The target was a phytanoyl-CoA dioxygenase from Pseudomonadota.

Target sequence: MAKILSNEQLRRYRDDGFVHPVPALSPDEAARYRRRFEDYERQNGGWYELSKGQKLYLLQTWMAELCSHAGILDAVEDVLGPDLMVWGTSLFVKDSGDEAFVSWHQDSTYWGLSRPDVVTAWVALSPATRLSGCMKMIPGSHARDQLPHRDTFEKKNLLTRGQEIAVAVDDSEAAFLELEPGQFSLHHLLAVHASDPNRSDDRRIGVAIRYVAPHVQQVYAEGDSAWLVRGEDRFGHFIRETPPKADMDQAALKEHARILQVRQGVLYKDARSKPAHP

Starting minibinder: DDLDDALDEAYRAYQRVLENGGDDGTREQMDELFEAFMRVAEALGVNDRTRRGLEFYYRRYNEERDAGEDDDAIALYAAVMMMDIVLDALHDQ

Modelled complex:
């Protein structure tokens, strides 16, 4: 089976914690997915940047198509191996001229997972440039555990409490993950990243897809689920999800709420207790 | 403390909406949920975007309910999206 990533790209992912750009969609495909997203946005009452749409692939057929796209899966397979599950999705949108930014941080995506064998594919549906506020990352930062964060509550920061890493981050080390529509990046769960305001004439629209290897398990709750999109699940740690038959199907909405209750319970418990660190 | 109390109230209100599944009690439960989420947002001291997002989905729910849409499905959608906003405020990705 042909691989998409070169040996150099695989080395970069291992050493830096990310790799970009990786082509997956033609410009026409990317434009069609952008239209599907914007249609979803209009039909469902507008999309605010703060609502990231967890597991939207369970409600929207275009998102399920994107999550299972062979060009993306081939690259993810090069990093995680032949057995792949979709564990989550998020939408990241910055409107043109929005002064909002994201400070340097690591994601809190280590929520009850037994291992950090999670890869995020960030798919550009619009130009992701330095001017439009593409992601920037610190090479090698994934090789450390979660760093301390502090809340600044700065109103323009898209991280809601203005979270930022409490220790100095050397901006001069940053790599800017520029992507043309239809390209994507891969990054490790622990990569330190940020983004600047969108000063361009277009929206910056990205779909983050979180892939997990089946040997990973949720240790804080029973009944977590994921969607097997390639290969086999020989471990049975996740209940199998099924993509929707139609957009916003009534049965899918009820199933989505039931599925998210498990993960939301884990996140709620974590936020409530903020456990003492070892 | 105030945040812990607000979180407890919001989570219980959220569970009631999920369990109810859109029957006649759902309107009252959605009102309680929205108020509880707004108290969480206040206790966190979050930016206006979080408040506007919560208000948007609550208004969307009320508009669709008033237009005769399926209460069960629209209540679940709105509740999940508001919870997503609150959890992003607590953890952010």
């Amino acid at each position: 089976m042909a691989k998409i990533l070169s040996n150099e790209q695989l080395r970069r992912y291992r050493d830096d914690g990310f790799v970009h750009p990786v082509p997956a969609l033609s410009p026409d495909e990317a434009a069609r997915y952008r239209r599907r997203f914007e249609d979803y946005e209009r039909q469902n009452g507008g999309w605010y940047e703060l609502s990231k749409g967890q597991k939207l692939y369970l409600l929207q057929t275009w998102m399920a198509e994107l999550c299972s796209h062979a060009g993306i899966l081939d690259a993810v397979e090069d990093v995680l191996g032949p057995d792949l599950m979709v564990w989550g999705t998020s939408l990241f949108v910055k409107d043109s001229g929005d002064e909002a930014f994201v400070s340097w941080h690591q994601d809190s995506t280590y929520w009850g997972l037994s291992r950090p064998d999670v890869v995020t594919a960030w798919v550009a549906l619009s130009p992701a440039t330095r001017l439009s506020g593409c992601m920037k990352m610190i090479p090698g930062s994934h090789a450390r555990d979660q760093l301390p964060h502090r809340d600044t509550f700065e109103k323009k920061n898209l991280l809601t409490r203005g979270q930022e890493i409490a220790v100095a981050v050397d901006d001069s080390e940053a790599a800017f993950l520029e992507l043309e529509p239809g390209q994507f990046s891969l990054h490790h769960l622990l990569a330190v990243h940020a983004s600047d305001p969108n000063r361009s004439d277009d929206r910056r629209i990205g779909v983050a897809i979180r892939y997990v290897a089946p040997h990973v398990q949720q240790v804080y709750a029973e009944g977590d689920s994921a969607w097997l999109v390639r290969g086999e699940d020989r471990f049975g740690h996740f209940i199998r999800e099924t993509p929707p038959k139609a957009d916003m199907d009534q049965a899918a909405l009820k199933e989505h709420a039931r599925i998210l209750q498990v993960r939301q319970g884990v996140l709620y418990k974590d936020a409530r207790s903020k456990p003492a660190h070892p | 403390d105030d945040l812990d109390d607000a979180l407890d109230e919001a989570y219980r209100a959220y569970q009631r909406v999920l369990e109810n599944g859109g029957d006649d009690g759902t309107r009252e439960q959605m009102d309680e949920l929205f108020e509880a989420f707004m108290r969480v947002a206040e206790a966190l001291g979050v930016n206006d975007r979080t408040r506007r997002g919560l208000e948007f989905y609550y208004r969307r729910y009320n508009e669709e309910r008033d237009a005769g849409e399926d209460d069960d499905a629209i209540a679940l959608y709105a509740a999940v999206m508001m919870m997503d906003i609150v959890l992003d405020a607590l953890h952010d990705q």

All structures and outcomes here came from computed predictions, not from measurements of binding.

## Design 1: Leu76 to Lys

Mutating Leu76 to Lys in binder helix 4 was strongly disfavored by the calculation. The leucine had rested against target Lys254, and the mutant could not be placed reliably on the target. Repulsion between the two lysines was a plausible cause. The starting design remained the baseline.

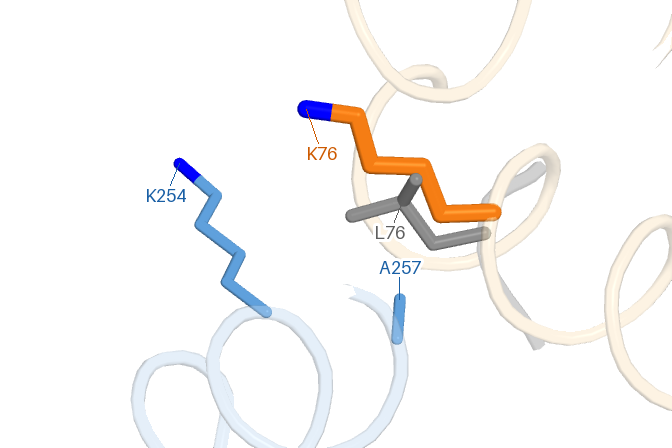
Leu76 to Lys, overlaid on the earlier pose near target Lys254 and Ala257, with the old side chain gray, the new one orange and target residues blue. These views use one predicted model apiece and draw its polar contacts as dashes; a bond that most other predictions lack is treated as absent in the text.

## Design 2: Asp92 to Ser

Asp92 to Ser, near the end of helix 4, was favored and became the baseline. The aspartate had formed a salt bridge with target Lys52 and touched Leu159, whereas serine only grazed target Thr109 and Tyr110. Binder Leu7 also lost its contacts with target Tyr268, so the contacts did not explain the gain.

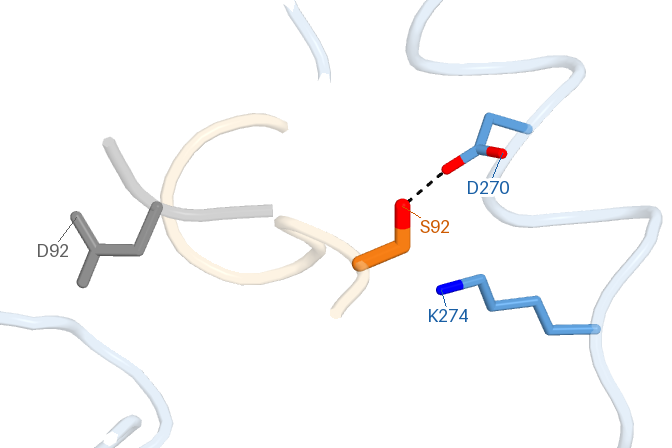
Asp92 to Ser near target Asp270 and Lys274, with the old binder overlaid on the new pose.

## Design 3: Leu87 to Tyr

With Leu87 to Tyr in helix 4, the design was heavily disfavored and was dropped. Leucine had nestled against target Gln264, Leu267 and Tyr268. Tyrosine kept Leu267 but reached toward Gln54 and hydrogen-bonded to Arg263, and the binder shifted. The ring was probably too bulky for the leucine's place.

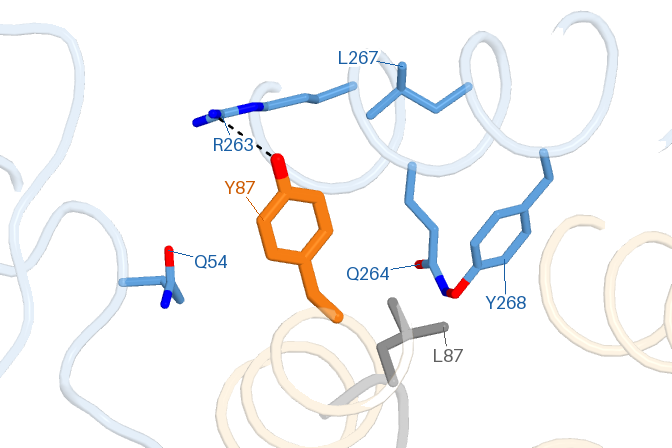
Leu87 to Tyr among target Gln54, Arg263, Gln264, Leu267 and Tyr268.

## Design 4: Leu18 to Tyr

Leu18 to Tyr in helix 1 was neither favored nor disfavored, and the baseline stood. The ring retained leucine's contact with target Gln261 and added Arg258. Losses elsewhere, including the packing of binder Tyr14 against target Gln264, may have offset this.

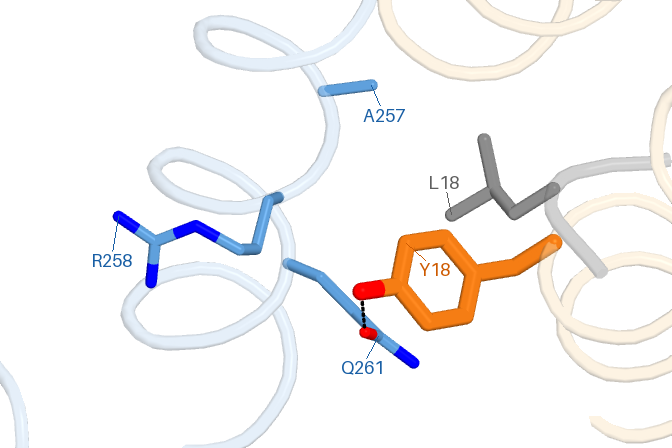
Leu18 to Tyr beside target Ala257, Arg258 and Gln261.

## Design 5: Positions 11, 14, 18 and 77

Tyr11 to Lys, Tyr14 to Asp and Leu18 to Phe in helix 1 were combined with Tyr77 to Gly in helix 4. The calculation strongly disfavored the set, which gave no dependable binding arrangement and was discarded.

Binder Tyr11, Tyr14 and Leu18 had met target Tyr268, Gln264 and Gln261, respectively. Binder Tyr77 had lain against target Leu59, Met248 and Leu253 while hydrogen-bonding to Tyr40. Removing three tyrosines probably stripped away much of the packing surface, though no single mutation could be blamed.

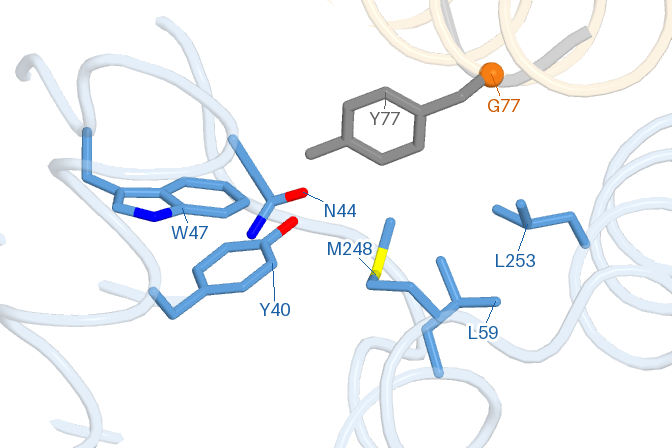
Tyr77 to Gly, overlaid on the earlier pose near target Tyr40, Leu59, Met248 and Leu253.

## Design 6: Arg49 to Gln

Arg49 to Gln in helix 3 was sharply disfavored and was not kept. Arginine had made a salt bridge with target Asp98, while the shorter, neutral glutamine only brushed target Tyr48 and Leu158. The binder moved and lost packing against target Gln250 and Lys254, suggesting that arginine's reach or charge helped orient it.

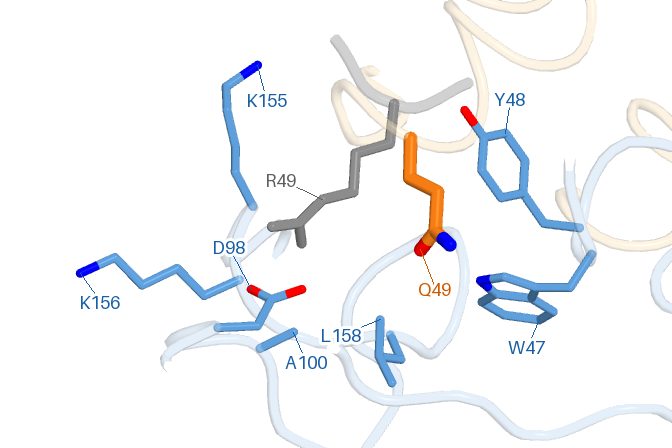
Arg49 to Gln near target Tyr48, Asp98 and Leu158.

## Design 7: Leu18 to Phe

On its own, Leu18 to Phe was favored by the calculation, and it joined Ser92 in the baseline. The ring preserved this helix 1 position's contact with target Gln261 and extended to Ala257, while the backbone of binder Leu7 regained a hydrogen bond to target Tyr268. Since tyrosine had brought no gain, a ring without the hydroxyl may have settled better against the nonpolar alanine.

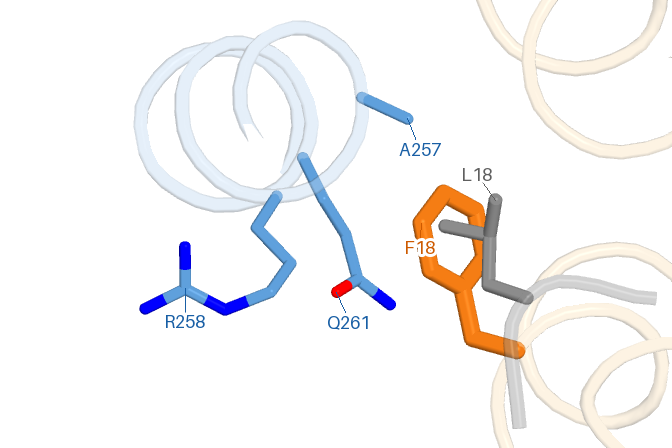
Leu18 to Phe beside target Ala257, Arg258 and Gln261.

## Design 8: Val80 to Trp

Val80 to Trp, midway along helix 4, was strongly disfavored, so valine stayed. It had fitted against target Ala257 and Leu260. Tryptophan spread across target Ser51, Gln54, Leu260 and Gln264, but the binder shifted and its Val46 and Asn47 lost contacts with target Thr160. The large ring seemed to act as a wedge.

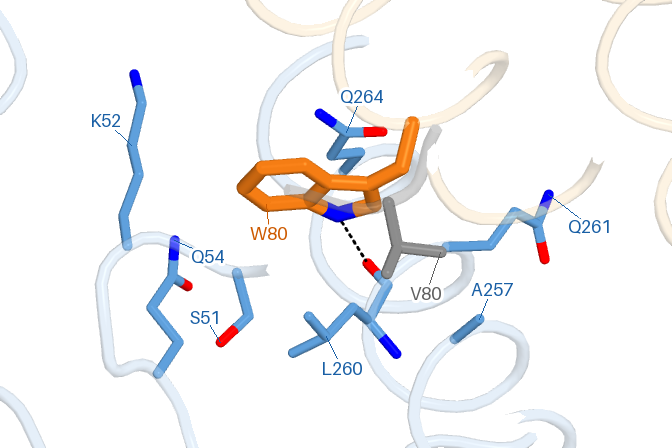
Val80 to Trp among target Ser51, Gln54, Ala257, Leu260 and Gln264.

## Design 9: Tyr11 to Met

Tyr11 to Met in helix 1 made little difference to the calculation and was not adopted. Both side chains lay against target Tyr268, which suggested that this contact did not require an aromatic ring.

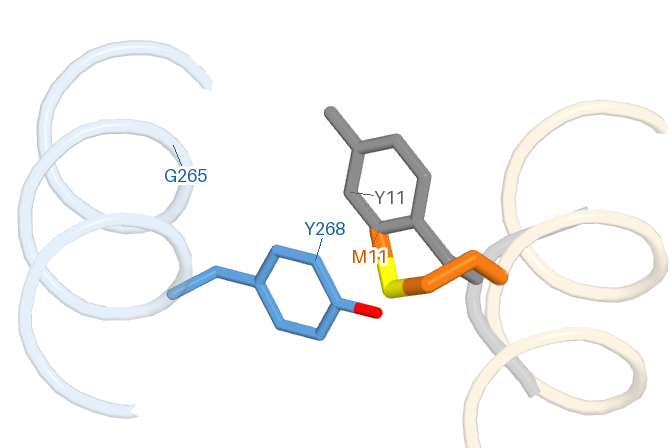
Tyr11 to Met next to target Gly265 and Tyr268.

## Design 10: His91 to Asn

His91 to Asn, late in helix 4, came out about level, leaving the baseline unchanged. Histidine had touched target Tyr110, Leu267, Asp270 and Ala271, with hydrogen bonds to Asp270 and the Leu267 backbone. Asparagine hardly reached the target. Either those contacts mattered little, or a new salt bridge from binder Asp88 to target Lys52 compensated.

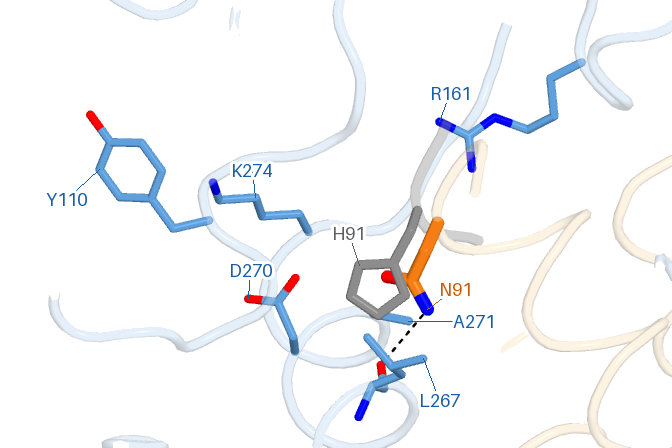
His91 to Asn near target Tyr110, Arg161, Leu267, Asp270 and Ala271.

## Design 11: Leu76 to Tyr

Leu76 to Tyr in helix 4 was essentially neutral and was not carried forward. In this baseline, leucine only skimmed target Lys254 and Ala257. Tyrosine leaned on Ala257, but binder Phe18 lost its own contact there, possibly an even trade. Tolerance of a large ring pointed to charge as the earlier problem with lysine.

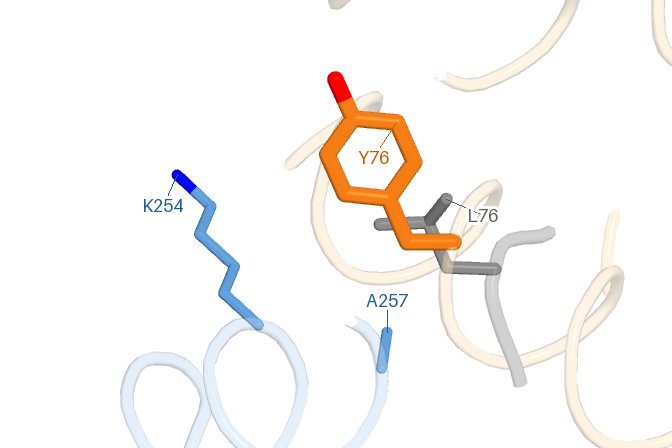
Leu76 to Tyr beside target Lys254 and Ala257.

## Design 12: Positions 53, 77, 81 and 88

Gly53 to Met in helix 3 came with Tyr77 to Leu, Met81 to Thr and Asp88 to Tyr in helix 4. The combination was heavily disfavored and set aside.

The binder shifted, and its Met53 reached target Leu50. Leu77 met target Trp47 in place of the tyrosine's hydrophobic patch and hydrogen bond, while position 81 remained marginal. Tyr88 lost the aspartate's hydrogen bond to target Thr160 and found no stable partner. Losing Tyr77 may have been costly, but that mutation was not tested alone.

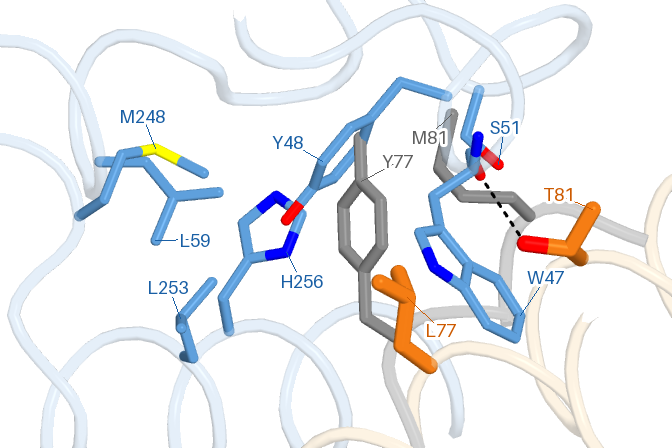
Tyr77 to Leu and Met81 to Thr near target Trp47, Ser51, Leu59, Met248 and Leu253.

## Design 13: Leu87 to Glu

Leu87 to Glu in helix 4 was strongly disfavored by the calculation, and leucine was retained. Glutamate still touched target Gln264 and Leu267 but lost Tyr268, and placing a charge against this largely nonpolar patch probably carried a penalty. Taken with the tyrosine result, this implied that both size and hydrophobicity mattered.

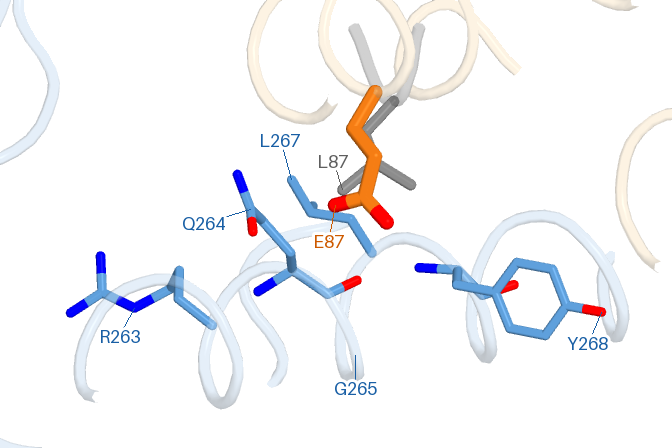
Leu87 to Glu among target Gln264, Leu267 and Tyr268.

## Design 14: Positions 4, 69, 84 and 91

This design combined Asp4 to Ala in helix 1, Glu69 to Ala in a loop, and Asp84 to Gln and His91 to Leu in helix 4. The calculation favored it, and all four entered the baseline.

Ala4 gave up a salt bridge with target Arg272, and position 69 made no lasting contact before or after. Gln84 kept the aspartate's contact with target Gln54 and hydrogen bond to Gln264, and added Ser51. Leu91 lost histidine's hydrogen bonds but stayed against target Leu267 and Ala271, natural partners for a nonpolar side chain. Better packing or reduced negative charge might have helped, but the contributions could not be separated.

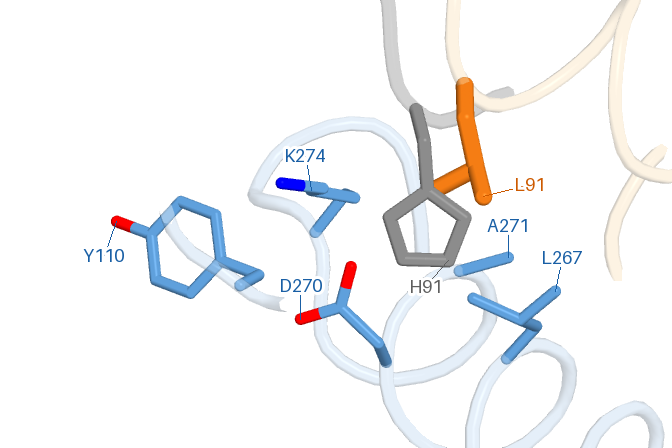
His91 to Leu near target Tyr110, Leu267, Asp270 and Ala271.

## What the predictions favored

Design 14 was the best overall and was strongly favored over the start, with a confidently predicted interface. It carried Ala4, Phe18, Ala69, Gln84, Leu91 and Ser92.

Final sequence: DDLADALDEAYRAYQRVFENGGDDGTREQMDELFEAFMRVAEALGVNDRTRRGLEFYYRRYNEERDAGADDDAIALYAAVMMMQIVLDALLSQ

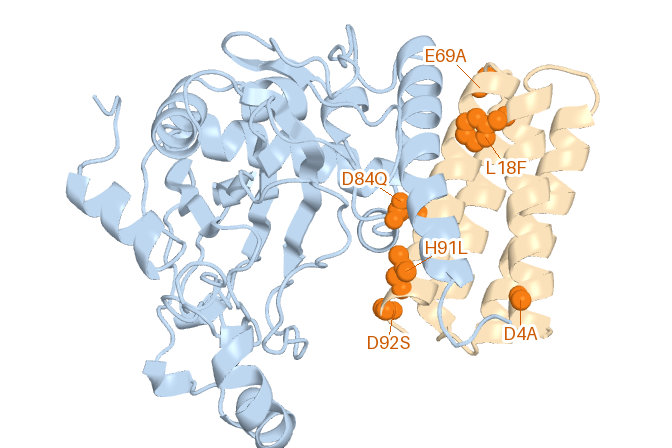
The final complex, with the target pale blue, the binder pale orange and side chains that differ from the start as orange spheres.

Binder helix 4 carried most of the modelled interface. The predictions favored a compact valine at 80 against target Ala257 and Leu260, and leucine at 87 against target Leu267 and Tyr268. Tyr77 on the target's Leu59, Met248 and Leu253 patch, a polar Gln84 and a nonpolar Leu91 were supported only by combined mutations. Serine was preferred to aspartate at 92.

On the other helices, the predictions favored phenylalanine at 18 and arginine at 49, although the arginine ended up against target Leu50 without its salt bridge. Methionine at 11, tyrosine at 76 and asparagine at 91 were tolerated. The calculation argued against lysine at 76, a bulky ring at 80 or 87, a negative charge at 87 and glutamine at 49.